The target is a bacterial HTH cro/C1-type domain-containing protein: MHPKDEQFFKALGTRISCARKAHKLTQQQLAERLGIAQQTLAHYEGGRLRLPASLLPELTRTLGLSSDELLGQNVTPDGKRGPSSKLQQQIEAISRLPKARQRFVSEMLDTVLAQASSKEGDLKQ

The starting binder is a nanobody (VHH): QVQLVESGGGVVQPGRSLRLSCAASGSISIIDVMGWYRQAPGKQRELVASIFIDTGITNYADSVKGRFTISRDNSKNTMYLQMNSLKPEDTAVYYCYAELDPRYYSEEDPQYNYWGQGTQVTVSS

Predicted structure:
């Protein structure tokens, strides 16, 4: 998948996932309404598959979003289109690890980022 | 891999209560949603209740609202379904269900949903 398409479908999948959760729907429930397998919906939400346009009518109806909202056309321009950095390449490699390992790496990154934020913290005065 | 083991099913009289348990093991840190489905003989499997792990938000089928309560004990990785005021119509096999966070992917374990083997609940005089 082309890098620009990858960012587009990842953002789209995230909007689907967030809106689905806001409607208190499981992946199984949304997939049933779309007439697709739950596994297929998981891949759309993860941005690993290109979403067919034929799914947009039911998605917009079920999730209460306009097509523009779902496609990100009403969002402020903040697209992340950098060339692949070393960090981005490492993240891609991590994406191929077992799910539990991905979670572990994510938690390590959270810790590092929290330490950076705590240097600006006013907790010790 | 996630493994789900149900317990607590049985035969009870109408108006009584029963509590189902579902113990989760394996790669449980990436579970996004847990819930209960049920299937009566000759009927389609239906969602009874679900709980979103990150927010604690719950949802219930209309037929069980006000009678059933889903809950979770993080320290034991166990989900519960408290079933009060049981009716003969609640007779079914109850299945524990889990969905994984779509943000994580592994080619070697692409599964995003897991089911328990089921526990029978029978409500009869």
């Amino acid at each position: 998948m082309h890098p620009k398409d990858e960012q587009f479908f990842k953002a789209l999948g995230t909007r689907i996932s967030c809106a689905r959760k806001a409607h208190k729907l499981t992946q199984q429930q949304l997939a049933e309404r779309l007439g697709i397998a739950q596994q297929t919906l998981a891949h759309y939400e993860g941005g690993r598959l290109r979403l067919p346009a034929s799914l947009l009518p039911e998605l917009t109806r079920t999730l209460g979003l306009s097509s523009d909202e779902l496609l990100g056309q009403n969002v402020t321009p903040d697209g992340k289109r950098g060339p692949s950095s070393k960090l981005q390449q490492q993240i891609e490699a991590i994406s191929r690890l077992p799910k539990a390992r991905q979670r572990f790496v994510s938690e390590m990154l959270d810790t590092v980022l929290a330490q950076a934020s705590s240097k600006e913290g006013d907790l010790k005065q | 891999q996630v493994q789900l083991v149900e317990s607590g099913g049985g035969v009870v009289q109408p108006g009584r209560s029963l509590r189902l348990s579902c113990a989760a093991s394996g790669s449980i840190s990436i579970i996004d949603v847990m819930g209960w489905y049920r299937q009566a003989p000759g009927k389609q499997r239906e969602l009874v209740a679900s709980i979103f792990i990150d927010t604690g938000i719950t949802n219930y089928a209309d037929s069980v609202k006000g009678r059933f309560t889903i809950s979770r004990d993080n320290s034991k990785n166990t989900m519960y379904l408290q079933m009060n005021s049981l009716k003969p119509e609640d007779t079914a096999v109850y299945y524990c269900y889990a969905e994984l966070d779509p943000r994580y992917y592994s080619e070697e374990d692409p599964q995003y949903n897991y089911w328990g083997q089921g526990t029978q609940v029978t409500v009869s005089s």

The site comprises the target's helical residues S17, R20, K21, Q27, Q28, Q29, Q38, Q39, A42, H43, E45 and G46, together with loop residues K24, L25, T26 and R48. It is a polar surface, rich in glutamines and basic side chains. Numbering runs sequentially along each chain and follows no antibody scheme.

All structures and binding effects here come from computed models of the complex, and none is measured. Each design is compared with the parent sequence, the best one found up to that point.

## Design 1: E99F and N113Q

What happens when the binder's CDR3 takes both E99F and N113Q?

The pair is predicted to destabilize the complex greatly. In the parent sequence, E99 lies against target T26 and Q27 and hydrogen-bonds to the backbone of Q27 and Q28, while N113 hydrogen-bonds to target Q38. The variant has no reliable binding pose. Phenylalanine cannot make glutamate's hydrogen bonds, which is a plausible cause, but the longer amide at 113 may also contribute.

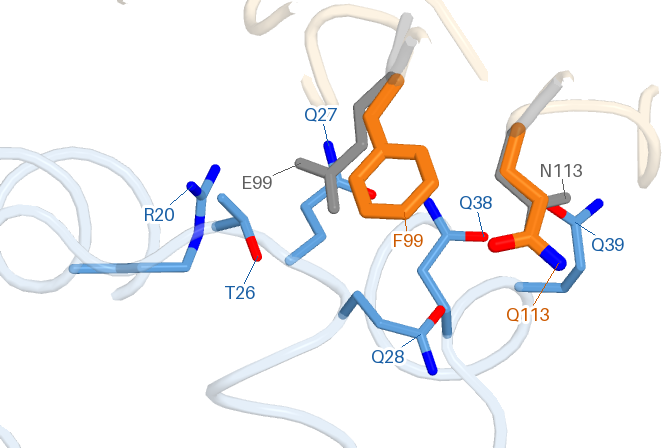
E99F and N113Q overlaid on the parent pose near target T26, Q27, Q28 and Q38, with old side chains gray, new ones orange and target residues blue. Here and below, any dashes link polar atoms that lie close in one sampled model; the text follows the consensus of the predictions, so the two can differ.

## Design 2: D32Y and E99N

How does D32Y in CDR1 fare alongside E99N in CDR3?

Predicted affinity falls steeply. Binder D32 forms a salt bridge with target K21, and E99 holds the target backbone at Q27 and Q28. With both replaced, the nanobody cannot be placed with confidence. Removing two negative charges probably suits this basic site poorly, though their effects cannot be separated here.

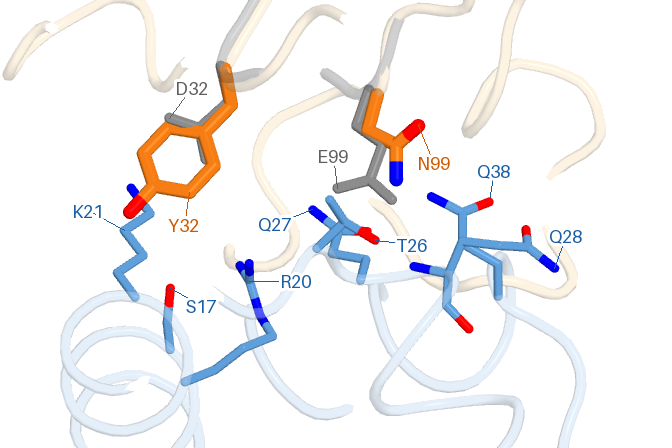
D32Y and E99N overlaid on the parent pose near target R20, K21, T26, Q27 and Q28.

## Design 3: D32V

What does D32V do as a single change?

It is expected to hurt badly. Valine is close to aspartate in size but cannot form the salt bridge to target K21, and no dependable pose emerges. Since the tyrosine in the previous design also lacks a charge, the likely requirement is a carboxylate.

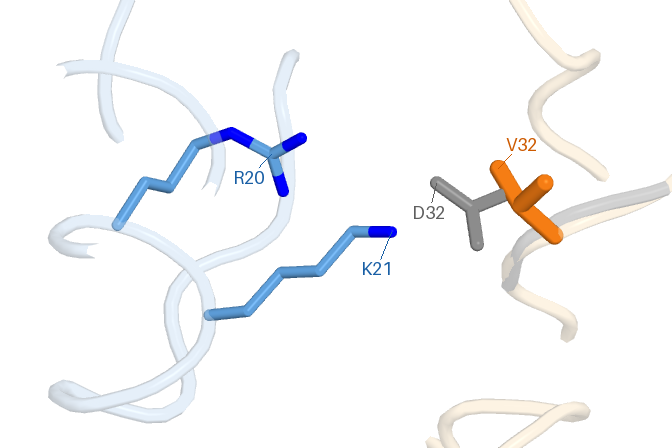
D32V overlaid on the parent pose beside target R20 and K21.

## Design 4: V33F

One step along CDR1, what is the effect of V33F?

Predicted affinity drops a long way. Binder V33 only grazes target T26, and the phenylalanine variant gives no trustworthy complex. The ring may crowd the target or displace neighboring binder loops, so a light contact need not mean spare room.

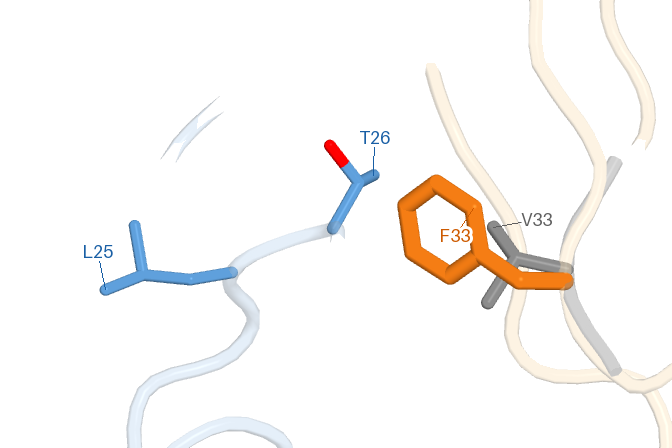
V33F overlaid on the parent pose beside target L25 and T26.

## Design 5: S106G

How does the complex respond to S106G in CDR3?

The change is predicted to destabilize it severely. Binder S106 merely brushes target L97, P98, K99 and Q102, so its contacts do not explain why the pose becomes uncertain. One possibility is that glycine makes this long loop too flexible to hold its binding shape.

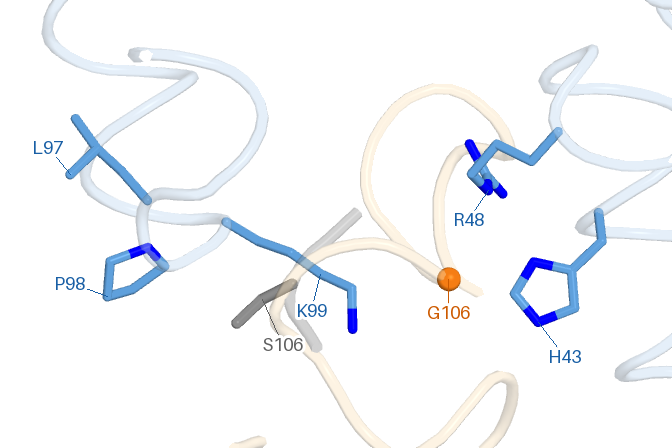
S106G overlaid on the parent pose with target H43, R48, L97, P98 and K99.

## Design 6: S29A and L100M

What follows from combining S29A in CDR1 with L100M in CDR3?

Predicted affinity falls. Both binder residues hydrogen-bond through their backbones, S29 to target R103 and L100 to target Q27. The replacements could in principle keep those bonds, yet the variant lacks a reliable pose. A shift in loop shape may be responsible, and either change could cause it.

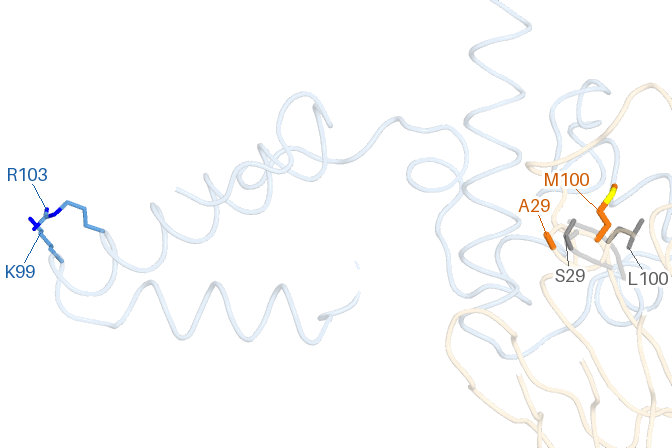
S29A and L100M, shown with target K99 and R103.

## Design 7: L100V

What if position 100 alone changes, as L100V?

This is expected to hurt. The parent's backbone hydrogen bond to target Q27 can no longer be confirmed, because the modelled placement is uncertain. Valine branches closer to the backbone than leucine, and methionine does not branch at all. Both results fit the idea that leucine's shape helps position this part of CDR3.

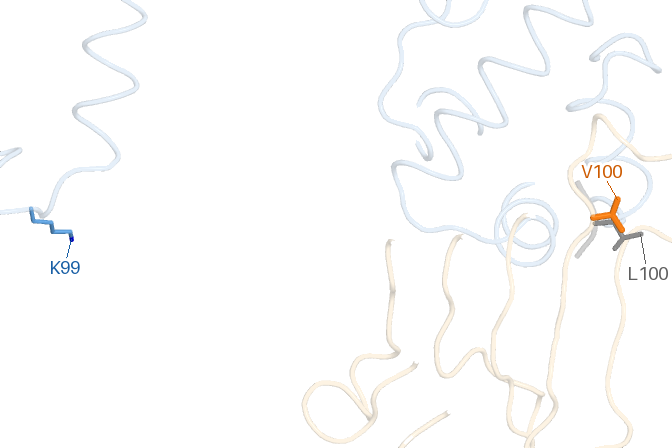
L100V, shown with target K99.

## Design 8: N113R

Does N113R, late in CDR3, help or hurt?

It is expected to hurt a great deal. Binder N113 rests against target Q38 and hydrogen-bonds to it, whereas the arginine variant finds no convincing pose. Arginine may be too long for this spot, and its charge may be unwelcome on an already basic surface.

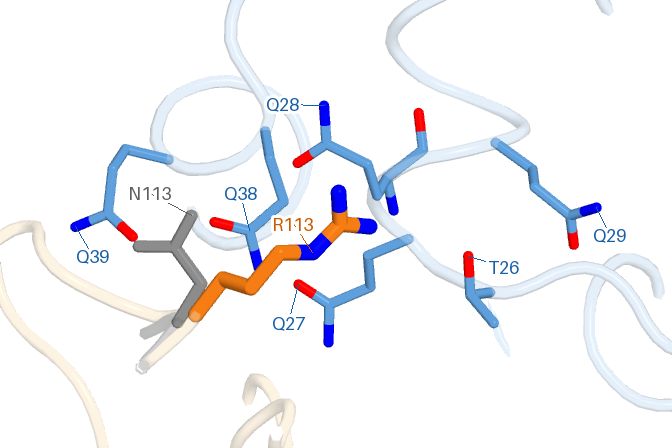
N113R overlaid on the parent pose near target Q27, Q28, Q38 and Q39.

## Design 9: E99D

What comes of exchanging one acid for the other with E99D?

Predicted affinity falls sharply. Aspartate keeps the charge but is one methylene shorter, and the complex is no longer modelled with confidence. This single change suggests that charge is not enough: binder E99 seems to need its full length to lie along target T26 and reach the backbone of Q27 and Q28.

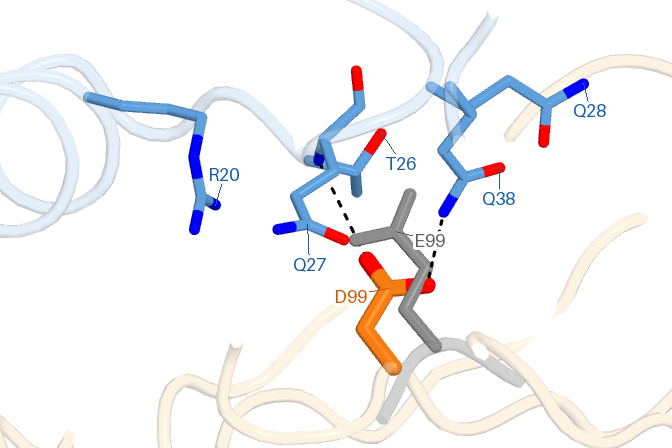
E99D with target R20, T26, Q27, Q28 and Q38.

## Design 10: I53S

Turning to CDR2, what does I53S do?

It is predicted to stabilize the complex, and it enters the parent sequence. Neither isoleucine nor serine makes a lasting target contact here. However, neighboring binder D54 gains a salt bridge to target K21, while binder Y104 loses its packing against target R103. The benefit is presumably indirect, perhaps because a smaller, polar residue lets CDR2 settle differently.

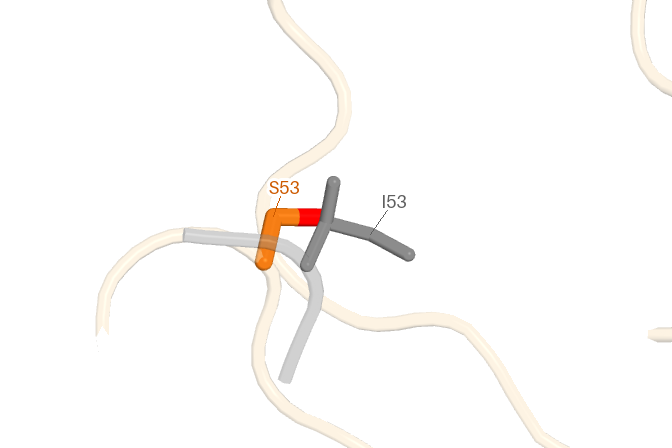
I53S, with no target residue close enough to be drawn.

## Design 11: Y112I

How does the updated parent sequence take Y112I in CDR3?

Predicted affinity falls. Binder Y112 sits against target Q39, A42 and R48 and hydrogen-bonds to R48. Isoleucine touches target Q38, Q39 and A42 but loses R48. Binder Y97 and E99 gain hydrogen bonds to target Q38, which apparently do not make up for tyrosine's reach and hydroxyl.

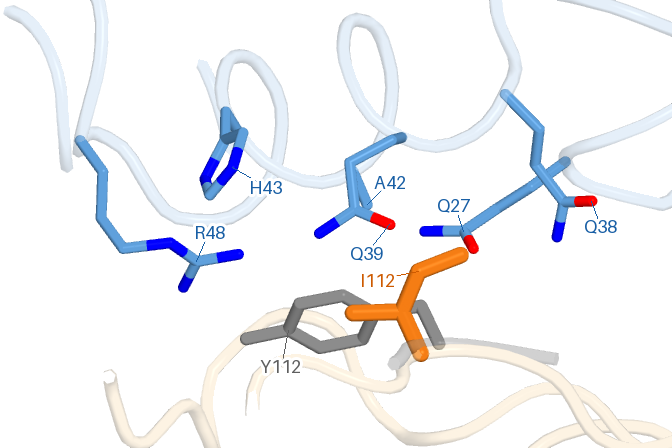
Y112I with target Q38, Q39, A42 and R48.

## Design 12: I30R and I57T

What is the result of I30R in CDR1 together with I57T in CDR2?

The pair is expected to help, and both changes are carried forward. Binder I30 touches target K99 in the starting model but has no persistent contact in the current parent, and neither does R30. Binder T57 lies against target K24, as I57 does. The contacts therefore do not explain the gain. Polar side chains may suit these surroundings better, but neither change can be credited alone.

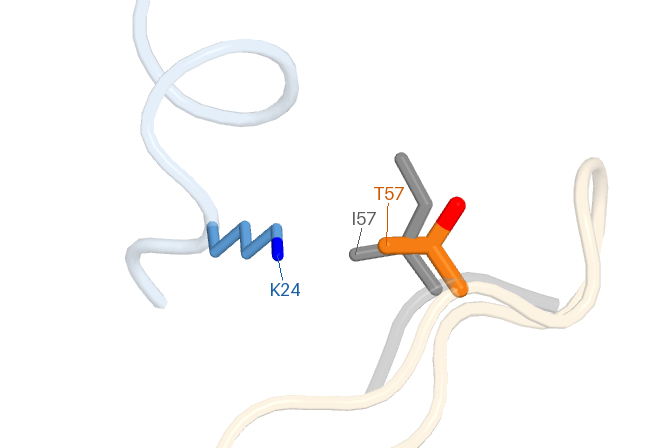
I57T beside target K24.

## Design 13: Y97F

What happens when Y97F removes a hydroxyl at the base of CDR3?

Predicted affinity rises, and the change joins the parent sequence. Binder Y97 by now only skims target Q28 and Q38, whereas F97 packs against target T26. Binder D32 also gains a salt bridge to target R20. Without the hydroxyl, the ring may fit more closely against the threonine and allow a small adjustment across the interface.

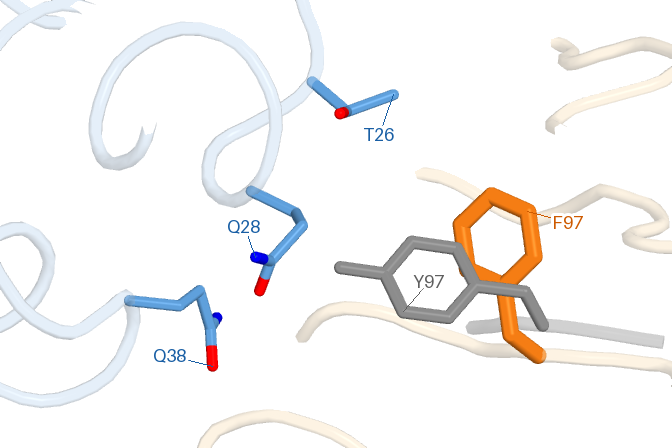
Y97F with target T26, Q28 and Q38.

## Design 14: D54E

What does lengthening a CDR2 acid with D54E do?

Predicted affinity is essentially unchanged, so the parent sequence keeps D54. The aspartate forms a salt bridge with target K21, while glutamate makes only glancing contact. That bridge thus seems dispensable, perhaps because binder D32 also pairs with K21, and it may not be the reason for the predicted gain from I53S.

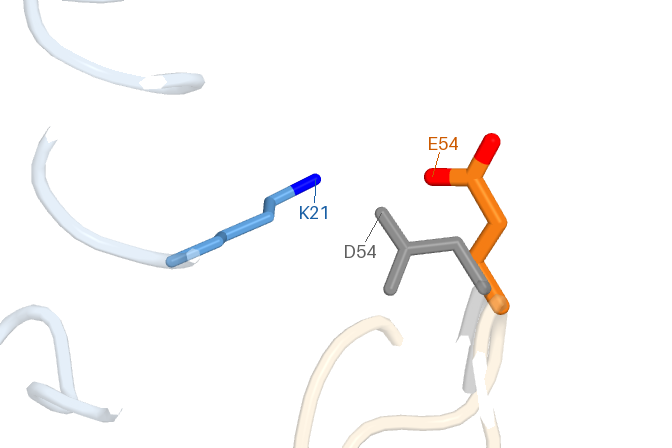
D54E beside target K21.

## Design 15: P102L and Y112R

How do P102L and Y112R fare together in CDR3?

They are predicted to destabilize the complex strongly. Binder P102 nestles against target A42 and E45, and its backbone hydrogen-bonds to R48. Binder Y112 contacts target A42, hydrogen-bonds to R48, and bonds through its backbone to Q38 and Q39. The variant has no credible pose. Losing proline may loosen the loop, and arginine may repel target R48, but the share of each is unknown.

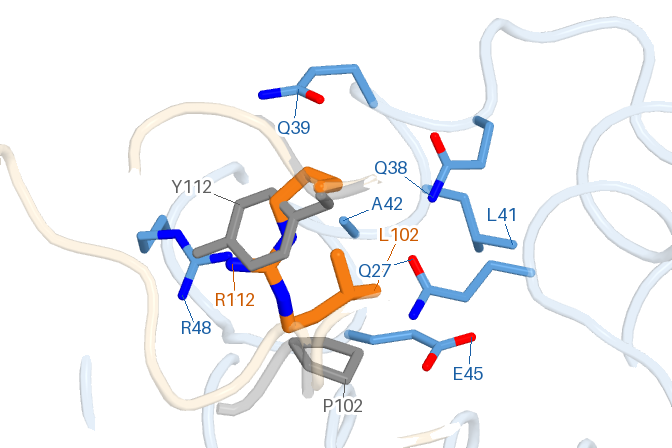
P102L and Y112R overlaid on the parent pose near target Q38, Q39, A42, E45 and R48.

## Design 16: Y112L

What does Y112L do by itself?

It is expected to hurt, and the parent sequence keeps tyrosine. Leucine packs against target Q39 and A42, but the hydrogen bonds to target R48, Q38 and Q39 disappear. Binder framework residue Y37 gains contact with target Q28, seemingly too little to compensate. As with isoleucine, hydrophobic packing appears to do only part of tyrosine's job.

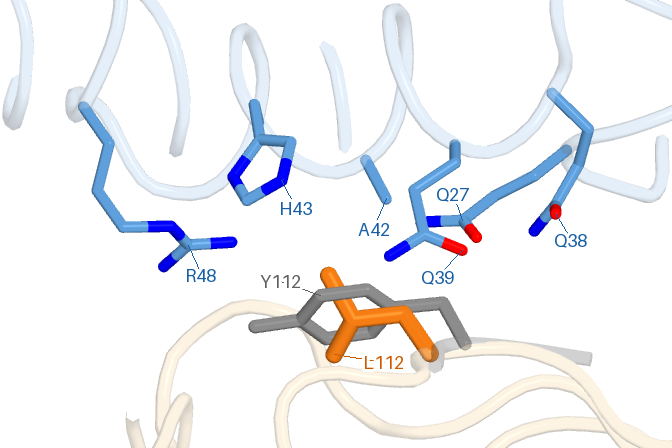
Y112L with target Q38, Q39, A42 and R48.

## The resulting binder

The best design overall is design 13, which carries I30R, I53S, I57T and Y97F. Its interface is modelled with confidence, and its predicted affinity is far above that of the starting nanobody.

Its sequence is: QVQLVESGGGVVQPGRSLRLSCAASGSISRIDVMGWYRQAPGKQRELVASIFSDTGTTNYADSVKGRFTISRDNSKNTMYLQMNSLKPEDTAVYYCFAELDPRYYSEEDPQYNYWGQGTQVTVSS

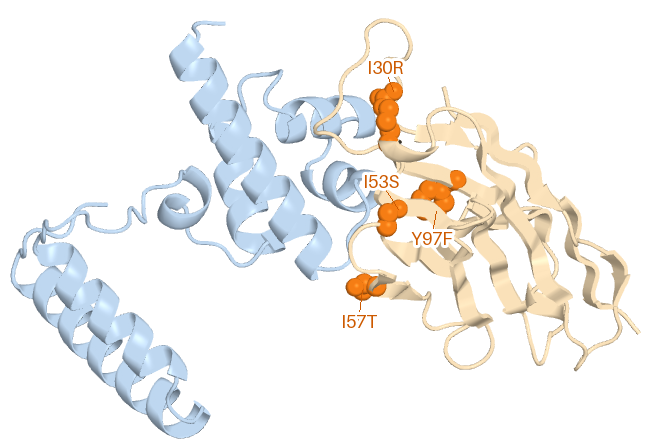
The whole final complex, with the target pale blue, the binder pale orange and the side chains that differ from the start as orange spheres.

## What this target wants

The predictions favor well-placed acids. Binder D32 pairs with target R20 and K21, and position 99 needs glutamate's length to reach the target backbone at Q27 and Q28. Binder position 54 is more forgiving and accepts either acid.

In CDR3, they favor phenylalanine at 97 against target T26, a compact asparagine at 113 beside target Q38, and tyrosine at 112, which both packs against target A42 and hydrogen-bonds to R48. Binder P102 is best kept, although it is changed only as part of a pair. Binder F52 and N59 near target K24, and Y105 against target H43 and R48, also form part of the modelled interface, but their requirements are untested.

The predicted gains come from positions with little or peripheral contact, mostly where isoleucine gives way to a polar residue: serine at 53, and arginine at 30 together with threonine at 57. The models argue against neutralizing D32, shortening E99, putting a bulky ring at 33 or arginine at 113, and making 112 aliphatic. They also disfavor valine at 100 and glycine at 106, where the original side chains hardly engage the target but may hold the loop in shape.